How can an antibody cover an exposed hydrophobic patch while also satisfying the charged side chains and backbone groups around it? That is the problem posed by this site on an HPr domain-containing protein from Eubacteriales.

Target sequence: MKSIMIRLETIEGVKDFVSIMAQFQGNFDLASGRYVVDAKSVMGIFSMDLSRTLELRILETNEEEKEILAALKPFITDMP

Starting antibody Fv: VH: QITLKESGPTLVKPTQTLTLTCTFSGFSLSTDDGQDSWIRQPPGKALEWLASILGEDDKFYNPSLKSRLTVTKDTSKNQVVLTMTNMDPVDTATYYCARLETGSKVYWGQGTLVTVSS VL: DIQMTQSPSSLSTSVGDRVTITCRASQDVYTVLAWYQQKPGKAPKLLIYDATSLESGVASRFSGSGSGTDFTFTISSLQPEDVATYFCQQNNNDLWTFGQGTKLEIK

Predicted starting complex, target first:
């Protein structure tokens, strides 16, 4: 199970992120502390505090991690 | 302070089209990223979600009603508009607009009763 | 579609009693679950969001717990002003679904 730290910041960022995630097969969670949503849910992600760094959890996928990272490069952050 | 107010007809005949307007005060829709929704409640019954618009034009509809619903946002008038076609007496309900902002802030209008009868 | 089932449908109890209301989702809704209070003739009022988080300005006697499919709403000590109907609501699948509601009354 792999985690990627991301920031979405705006509703347009959320829309772009979900459009990318829809291209990948598998189970993906987006988390902030106890708060967890489906990473493919636009409304669920919108309910999160977008000013914070979010944890993308790759739970189950046949996709190559490197391809996911490359697609998500604009959102990836080292910030806590 | 953000406030929402529903407006439109209070009596509609069967088969007519209902148009409801949600007017926002206390901020401008043209500069905002929010989720605006329409919800109805038949007398004595549960709330039923109808439609949402997220940001400028990302729209979501209740699948059982989707063919009858259109939601639009007019930022120049600071309004969100719901259109519902082919009204029937079973559609008699109080209609609410609601706004959800990030950080789980939520605002509801007072609601407007729409009666559908001959 | 995700269905939300509340239990009980109605409840009559005494001031000071602990009140527990449950919601069950037909599918996993993660933590995307809210609890609302509605008094007659009024719009719903948000009490709990994200399953467990108390909305600003809401009394601390209200709380929520759970994740996934099973959720609980609690009033630790019932007050007279808490007479209302309570609803759960989810939107994890980009569709909003409300529970049928629980009517709370005082004996």

Numbering runs sequentially along each chain. The target's helices present Ile11, Val42, Met43 and Phe46, while its strands place Tyr35, Val36 and Val37 beside Asp29 and Asp38. Nothing here is measured: all structures and binding effects come from computational prediction. Each design is compared with the reference, the best design so far, which is initially the starting antibody.

## Design 1

Problem: Do heavy-chain E56D and light-chain T31F and D94M reduce affinity for the target?

Solution: Yes, predicted affinity falls sharply. In the reference, light-chain Thr31 hydrogen-bonds to the backbone of target Val36, and light-chain Asp94 to target Ser41 and the backbone of Val42 and Met43. Heavy-chain Glu56 only grazes target Lys15. Phenylalanine and methionine lack the polar groups they replace, a plausible cost, but the mutant has no reliable pose to inspect.

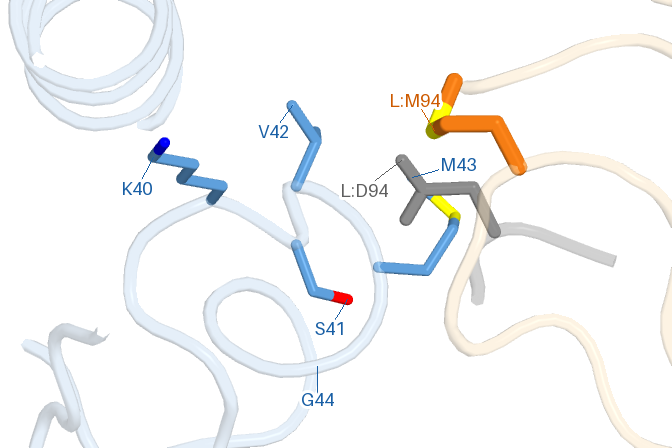
Light-chain D94M beside target Lys40 to Gly44, with the old side chain gray, the new one orange and target residues blue. Throughout, dashed lines are the polar contacts of just the one model drawn; the text follows the consensus of the predictions, so the two can differ.

## Design 2

Problem: Do heavy-chain L54G and F60M with light-chain L95H weaken or strengthen the grip?

Solution: They greatly weaken the predicted grip. In the reference, heavy-chain Leu54 rests against target Ile11 and Phe46, heavy-chain Phe60 covers target Val42 and Met43, and light-chain Leu95 hardly reaches that methionine. Losing hydrophobic cover may be to blame, although the mutant cannot be placed with confidence.

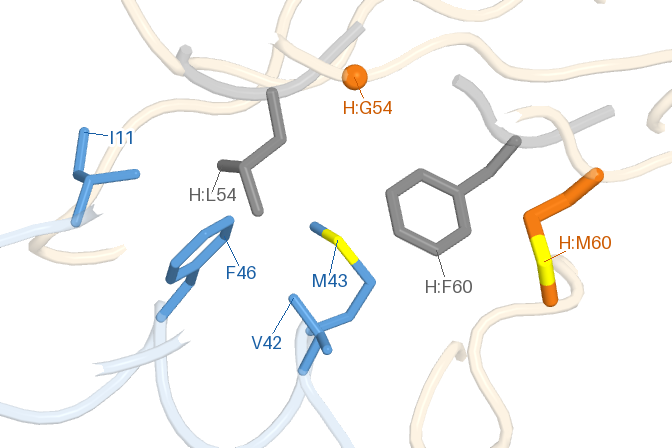
Heavy-chain L54G and F60M with target Ile11, Val42, Met43 and Phe46.

## Design 3

Problem: Heavy-chain G55I with light-chain T31V and N91H: good idea or bad idea for binding?

Solution: Bad idea; predicted binding drops. In the reference, heavy-chain Gly55 skims target Ile11 and light-chain Asn91 meets target Met43. Valine removes the hydroxyl that light-chain Thr31 offers the target's Val36 backbone. With no dependable pose, the cause remains open.

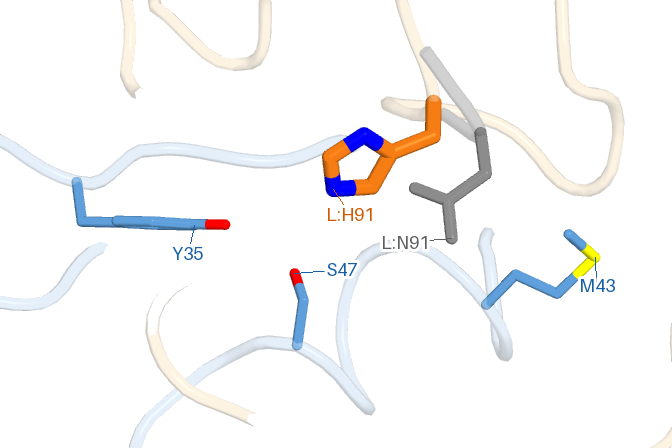
Light-chain N91H with target Tyr35, Met43 and Ser47.

## Design 4

Problem: Does light-chain Y30K reduce the binder's affinity?

Solution: No, it raises predicted affinity greatly, and this design becomes the reference. The tyrosine lies against target Asp29, Val36, Val37 and Asp38. Lysine keeps the first three contacts and adds a salt bridge to Asp29, while light-chain Asn92 gains a hydrogen bond to the target's Asp38 backbone. Lysine probably suits this spot because its hydrocarbon stem covers the valines while its positive tip meets the acid.

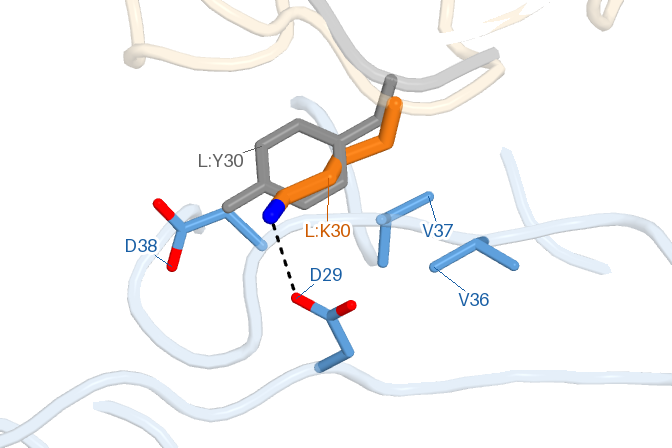
Light-chain Y30K with target Asp29, Val36, Val37 and Asp38.

## Design 5

Problem: Do heavy-chain F60L and V106D lower affinity?

Solution: Yes, modelled affinity decreases. Heavy-chain Phe60 spans target Val42 and Met43, whereas leucine reaches only Met43, and heavy-chain Leu54 loses target Ile11 and Phe46. Thinner packing may explain the decline. Heavy-chain position 106 makes no lasting target contact either way, but could act indirectly.

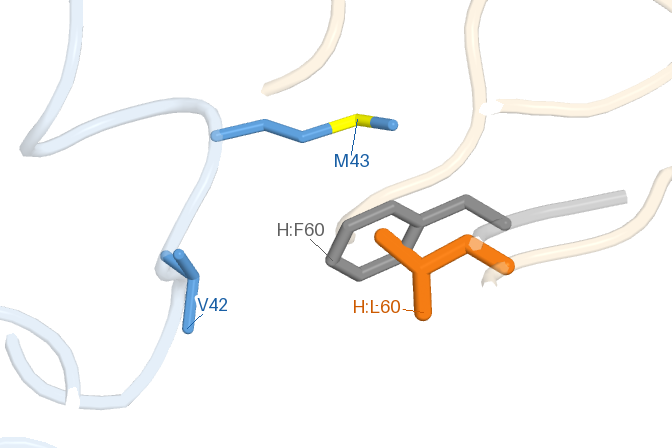
Heavy-chain F60L with target Val42 and Met43.

## Design 6

Problem: Would light-chain K30Y and L95Q loosen or tighten the hold?

Solution: They loosen it in the prediction. Restoring tyrosine keeps contact with target Val36 and Val37 but gives up the salt bridge to Asp29, the likeliest cost. Light-chain position 95 only brushes target Met43, whether leucine or glutamine.

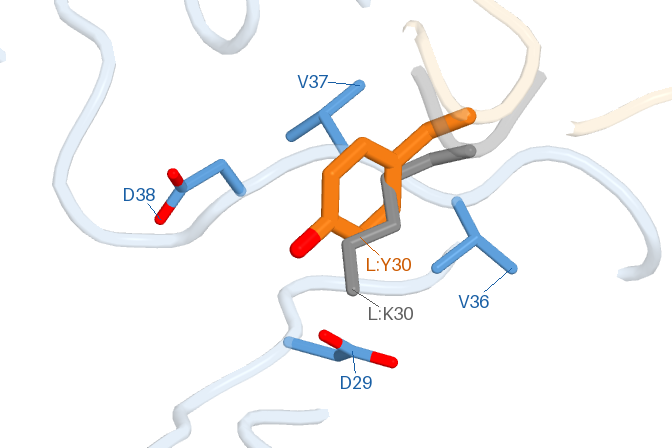
Light-chain K30Y with target Asp29 and Val36 to Asp38.

## Design 7

Problem: Is light-chain K30W a good or bad idea for binding?

Solution: A bad one; computed binding drops steeply. Tryptophan covers target Val36, Val37 and Asp38 and hydrogen-bonds to Asp29, but the salt bridge is gone. Even with new heavy-chain hydrogen bonds elsewhere, a bulky neutral donor appears to be a poor substitute for lysine's charge.

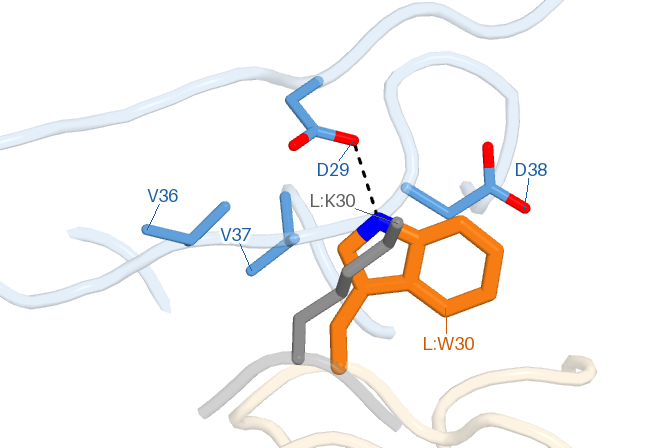
Light-chain K30W with target Asp29 and Val36 to Asp38.

## Design 8

Problem: Does heavy-chain Q35W reduce affinity?

Solution: Yes, it reduces predicted affinity. Glutamine contacts target Met43 and Phe46, and tryptophan adds Val42. However, heavy-chain Phe60 loses target Val42 and Met43, and heavy-chain Leu100 loses target Phe46. The large ring seems to displace its neighbours, at a cost that new polar contacts elsewhere do not repay.

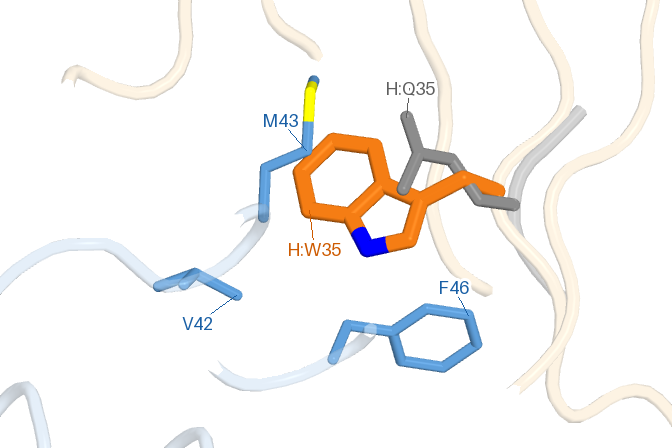
Heavy-chain Q35W with target Val42, Met43 and Phe46.

## Design 9

Problem: Do heavy-chain D58M and light-chain D94N and L95Q lower affinity?

Solution: No, predicted affinity increases, and all three mutations enter the reference. At heavy-chain position 58, methionine keeps aspartate's contact with target Lys15 and adds Val42, plausibly extending the hydrophobic cover. Light-chain Asn94 loses target Ser41 but preserves the hydrogen bonds to the Val42 and Met43 backbone. Light-chain Gln95 stays peripheral. No single mutation can be credited.

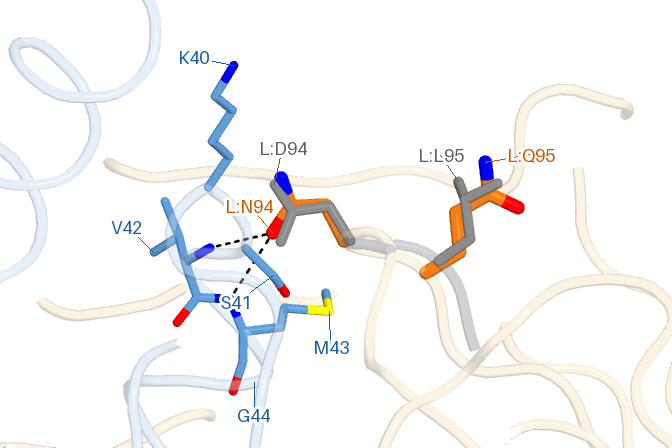
Light-chain D94N and L95Q with target Lys40 to Gly44.

## Design 10

Problem: Do heavy-chain G55K, L100G and S104I weaken or strengthen the grip?

Solution: They weaken the modelled grip severely. The new lysine reaches target Phe46, but the pose shifts: heavy-chain Trp49 and Phe60 lose target Met43, and heavy-chain Leu54 loses target Phe46. Heavy-chain Leu100 and Ser104 have little target contact to lose, so replacing them may instead disturb their loop.

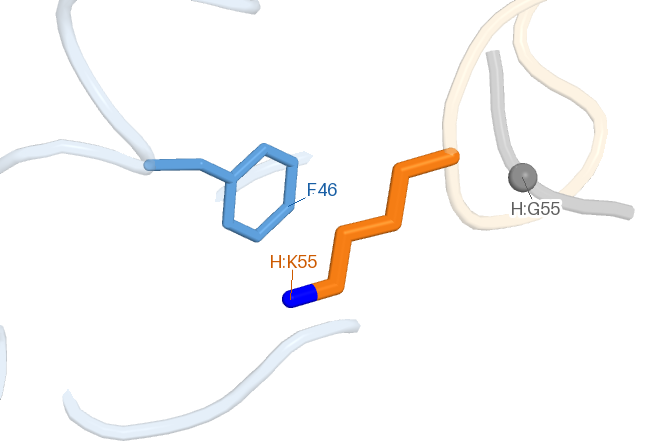
Heavy-chain G55K with target Phe46, the old binder laid onto the new pose.

## Design 11

Problem: Light-chain T52Y, N94E and Q95F: good or bad for binding?

Solution: Bad; predicted binding drops. The tyrosine settles against target Arg34, which threonine only grazes, and the phenylalanine remains marginal. Glutamate touches target Met43 but loses asparagine's hydrogen bonds to the Val42 and Met43 backbone, perhaps because it is too long for that geometry.

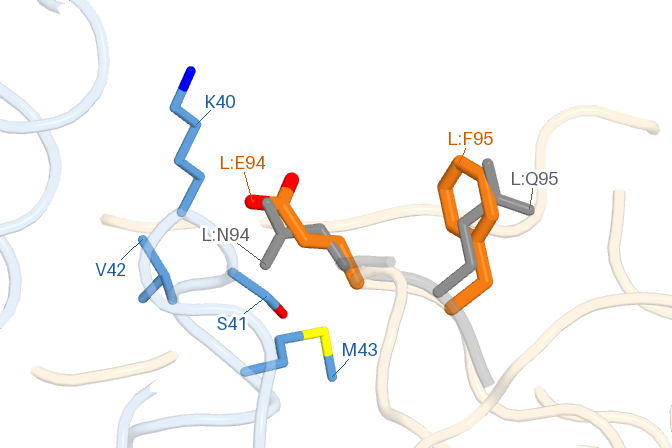
Light-chain N94E and Q95F with target Lys40 to Met43.

## Design 12

Problem: Do heavy-chain L100E and T102F with light-chain N94M reduce affinity?

Solution: Yes, they reduce computed affinity greatly. No trustworthy pose emerges, so any explanation is tentative. Methionine lacks the amide with which light-chain Asn94 bonds to the target backbone. The heavy-chain mutations put a charge and a bulky ring where leucine and threonine border target Phe46.

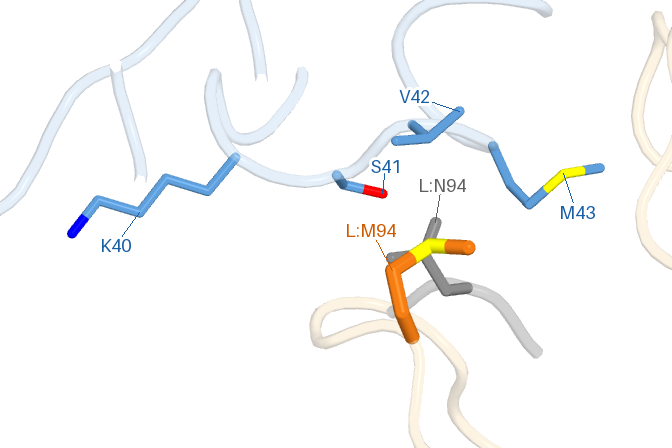
Light-chain N94M with target Lys40 to Met43.

## Design 13

Problem: Does affinity fall with heavy-chain D33I and light-chain N91H and N92Y?

Solution: Yes, predicted affinity falls a long way. Isoleucine improves contact with target Ile11 and Phe46, and histidine hydrogen-bonds to target Ser47. Tyrosine lies on target Val37 and Asp38 but forfeits the bond from light-chain Asn92 to the Asp38 backbone. That polar loss may outweigh the added packing.

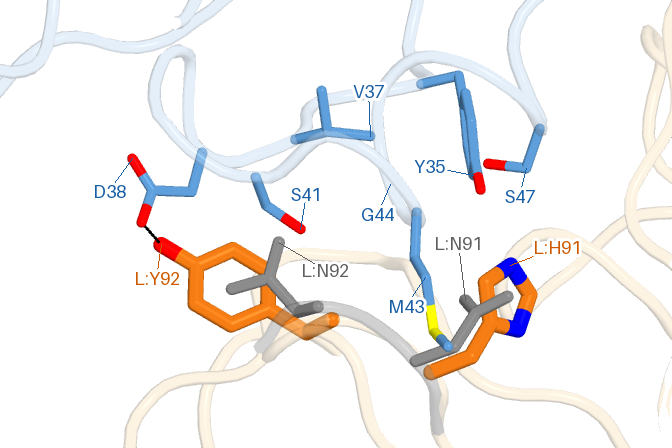
Light-chain N92Y and N91H with target Val37, Asp38, Ser41 and Ser47.

## Design 14

Problem: Would heavy-chain G103A and light-chain N91H weaken or strengthen the hold?

Solution: They strengthen the predicted hold, and both join the reference. Two positions with only glancing contacts now engage target Ser47: heavy-chain Ala103 through a backbone-to-backbone hydrogen bond, and light-chain His91 through another hydrogen bond while also resting on target Met43. This histidine appears in the poorer designs 3 and 13 too, so its value may depend on the accompanying mutations.

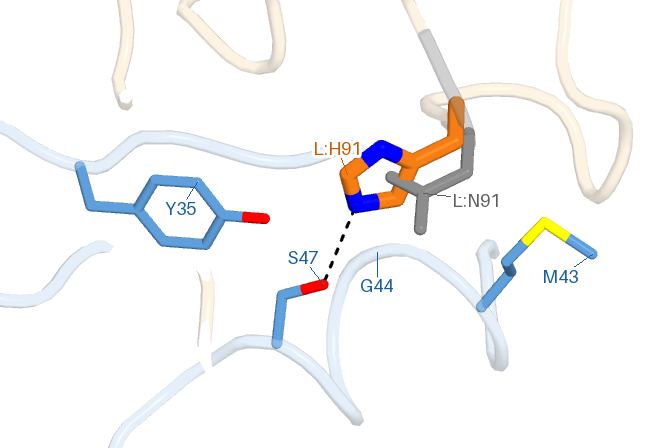
Light-chain N91H with target Tyr35, Met43, Gly44 and Ser47.

## Design 15

Problem: Light-chain V29I: good idea or bad idea?

Solution: Neither, really. Predicted binding holds about steady, and the reference keeps valine. Neither side chain makes sustained contact with the target. A hydrogen bond from light-chain Ser53 to target Arg34 disappears, apparently at little cost.

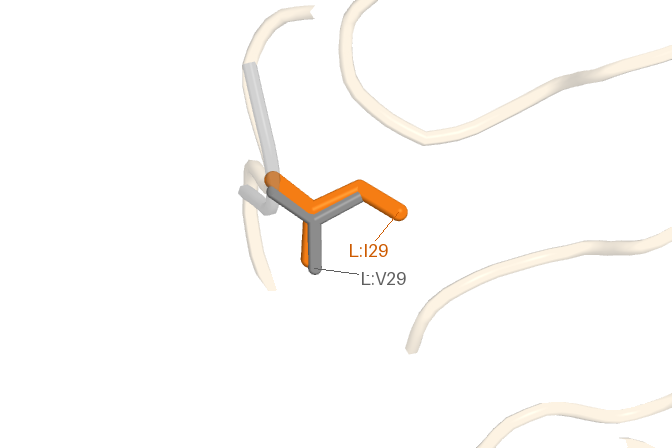
Light-chain V29I, with no target residue close enough to draw.

## Design 16

Problem: Do heavy-chain Q35W and E101W with light-chain N94H reduce affinity?

Solution: Yes, they cut predicted affinity sharply. Heavy-chain Trp35 adds target Val42 and Phe46 to glutamine's Met43 contact, while heavy-chain position 101 still only skims Phe46. Histidine loses asparagine's bonds to the target's Val42 and Met43 backbone, and heavy-chain Ala103 loses its bond to target Ser47. Extra packing again seems unable to replace hydrogen bonds.

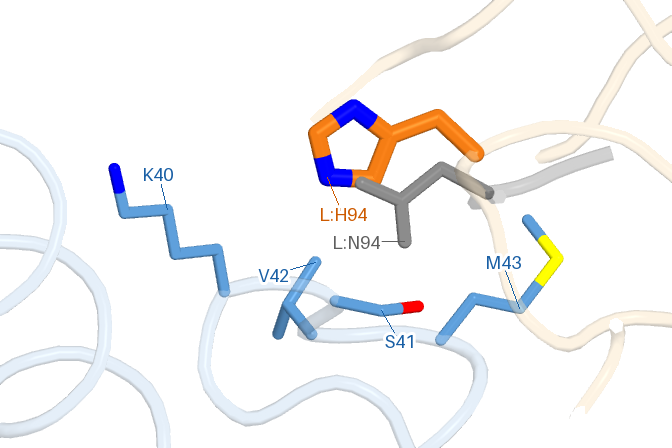
Light-chain N94H with target Lys40 to Met43.

## Design 17

Problem: Do heavy-chain T102D and light-chain K30Y lower affinity?

Solution: Yes, modelled affinity decreases greatly. Tyrosine again removes the salt bridge to target Asp29. Heavy-chain Asp102 grazes target Ser47, as threonine does, but also approaches target Met48 and Asp49, where repulsion between acids could add to the penalty.

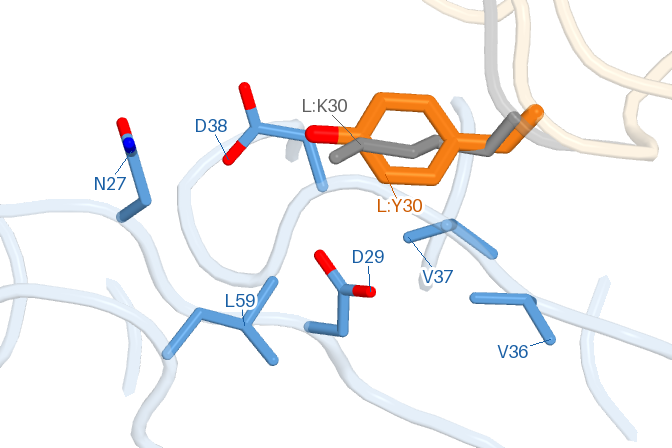
Light-chain K30Y with target Asn27, Asp29, Val36 to Asp38 and Leu59.

## Design 18

Problem: Do heavy-chain Q35Y and S52F with light-chain W96F loosen or tighten the grip?

Solution: They loosen the predicted grip. All three new rings contact target Met43, and the tyrosine adds a bond to its backbone and contact with Phe46. Yet heavy-chain Leu54, Met58 and Phe60 lose target Val42, Phe46 and Met43, respectively. As in design 8, added bulk appears to crowd out existing packing.

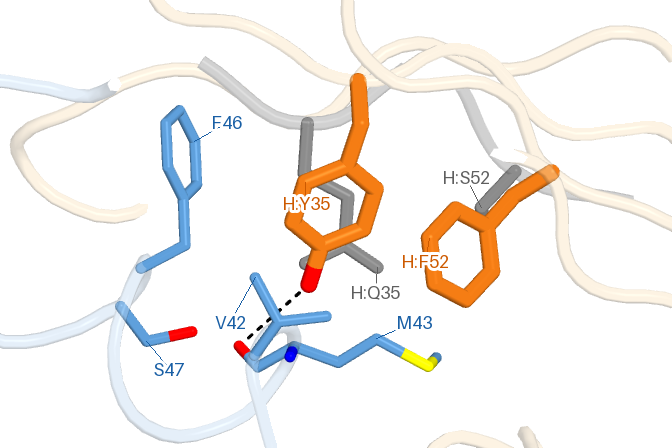
Heavy-chain Q35Y and S52F with target Val42, Met43, Phe46 and Ser47.

## What the predictions favor

Design 14 is the best overall, with predicted binding far better than the start. It carries heavy-chain D58M and G103A and light-chain Y30K, N91H, D94N and L95Q.

Final sequence: VH: QITLKESGPTLVKPTQTLTLTCTFSGFSLSTDDGQDSWIRQPPGKALEWLASILGEDMKFYNPSLKSRLTVTKDTSKNQVVLTMTNMDPVDTATYYCARLETASKVYWGQGTLVTVSS VL: DIQMTQSPSSLSTSVGDRVTITCRASQDVKTVLAWYQQKPGKAPKLLIYDATSLESGVASRFSGSGSGTDFTFTISSLQPEDVATYFCQQHNNNQWTFGQGTKLEIK

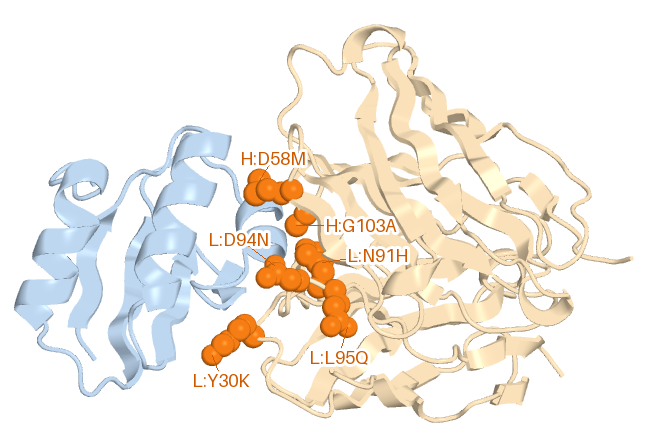
The whole final complex, with the target pale blue, the binder pale orange and side chains that differ from the start as orange spheres.

Along the target's strands, the clearest predicted preference is for lysine at light-chain position 30, pairing with target Asp29 while lying across Val36 and Val37. The predictions also favor compact polar residues that bond to the target backbone: light-chain Thr31 to target Val36, light-chain Asn92 to target Asp38, and asparagine or aspartate at light-chain position 94 to target Val42 and Met43.

On the helices, they favor hydrophobic heavy-chain Leu54, Met58 and Phe60 and light-chain Trp96 over target Val42, Met43 and Phe46, with light-chain His91 and the backbone of heavy-chain Ala103 bonding to target Ser47. Most of these preferences rest on combined mutations and are less certain than the lysine.

The predictions argue against aromatic residues at light-chain position 30 or heavy-chain position 35, larger side chains at light-chain position 94, and shrinking heavy-chain Leu54 or Phe60. Added bulk tends not to pay when it costs the salt bridge, a hydrogen bond to the target backbone or a neighbour's packing.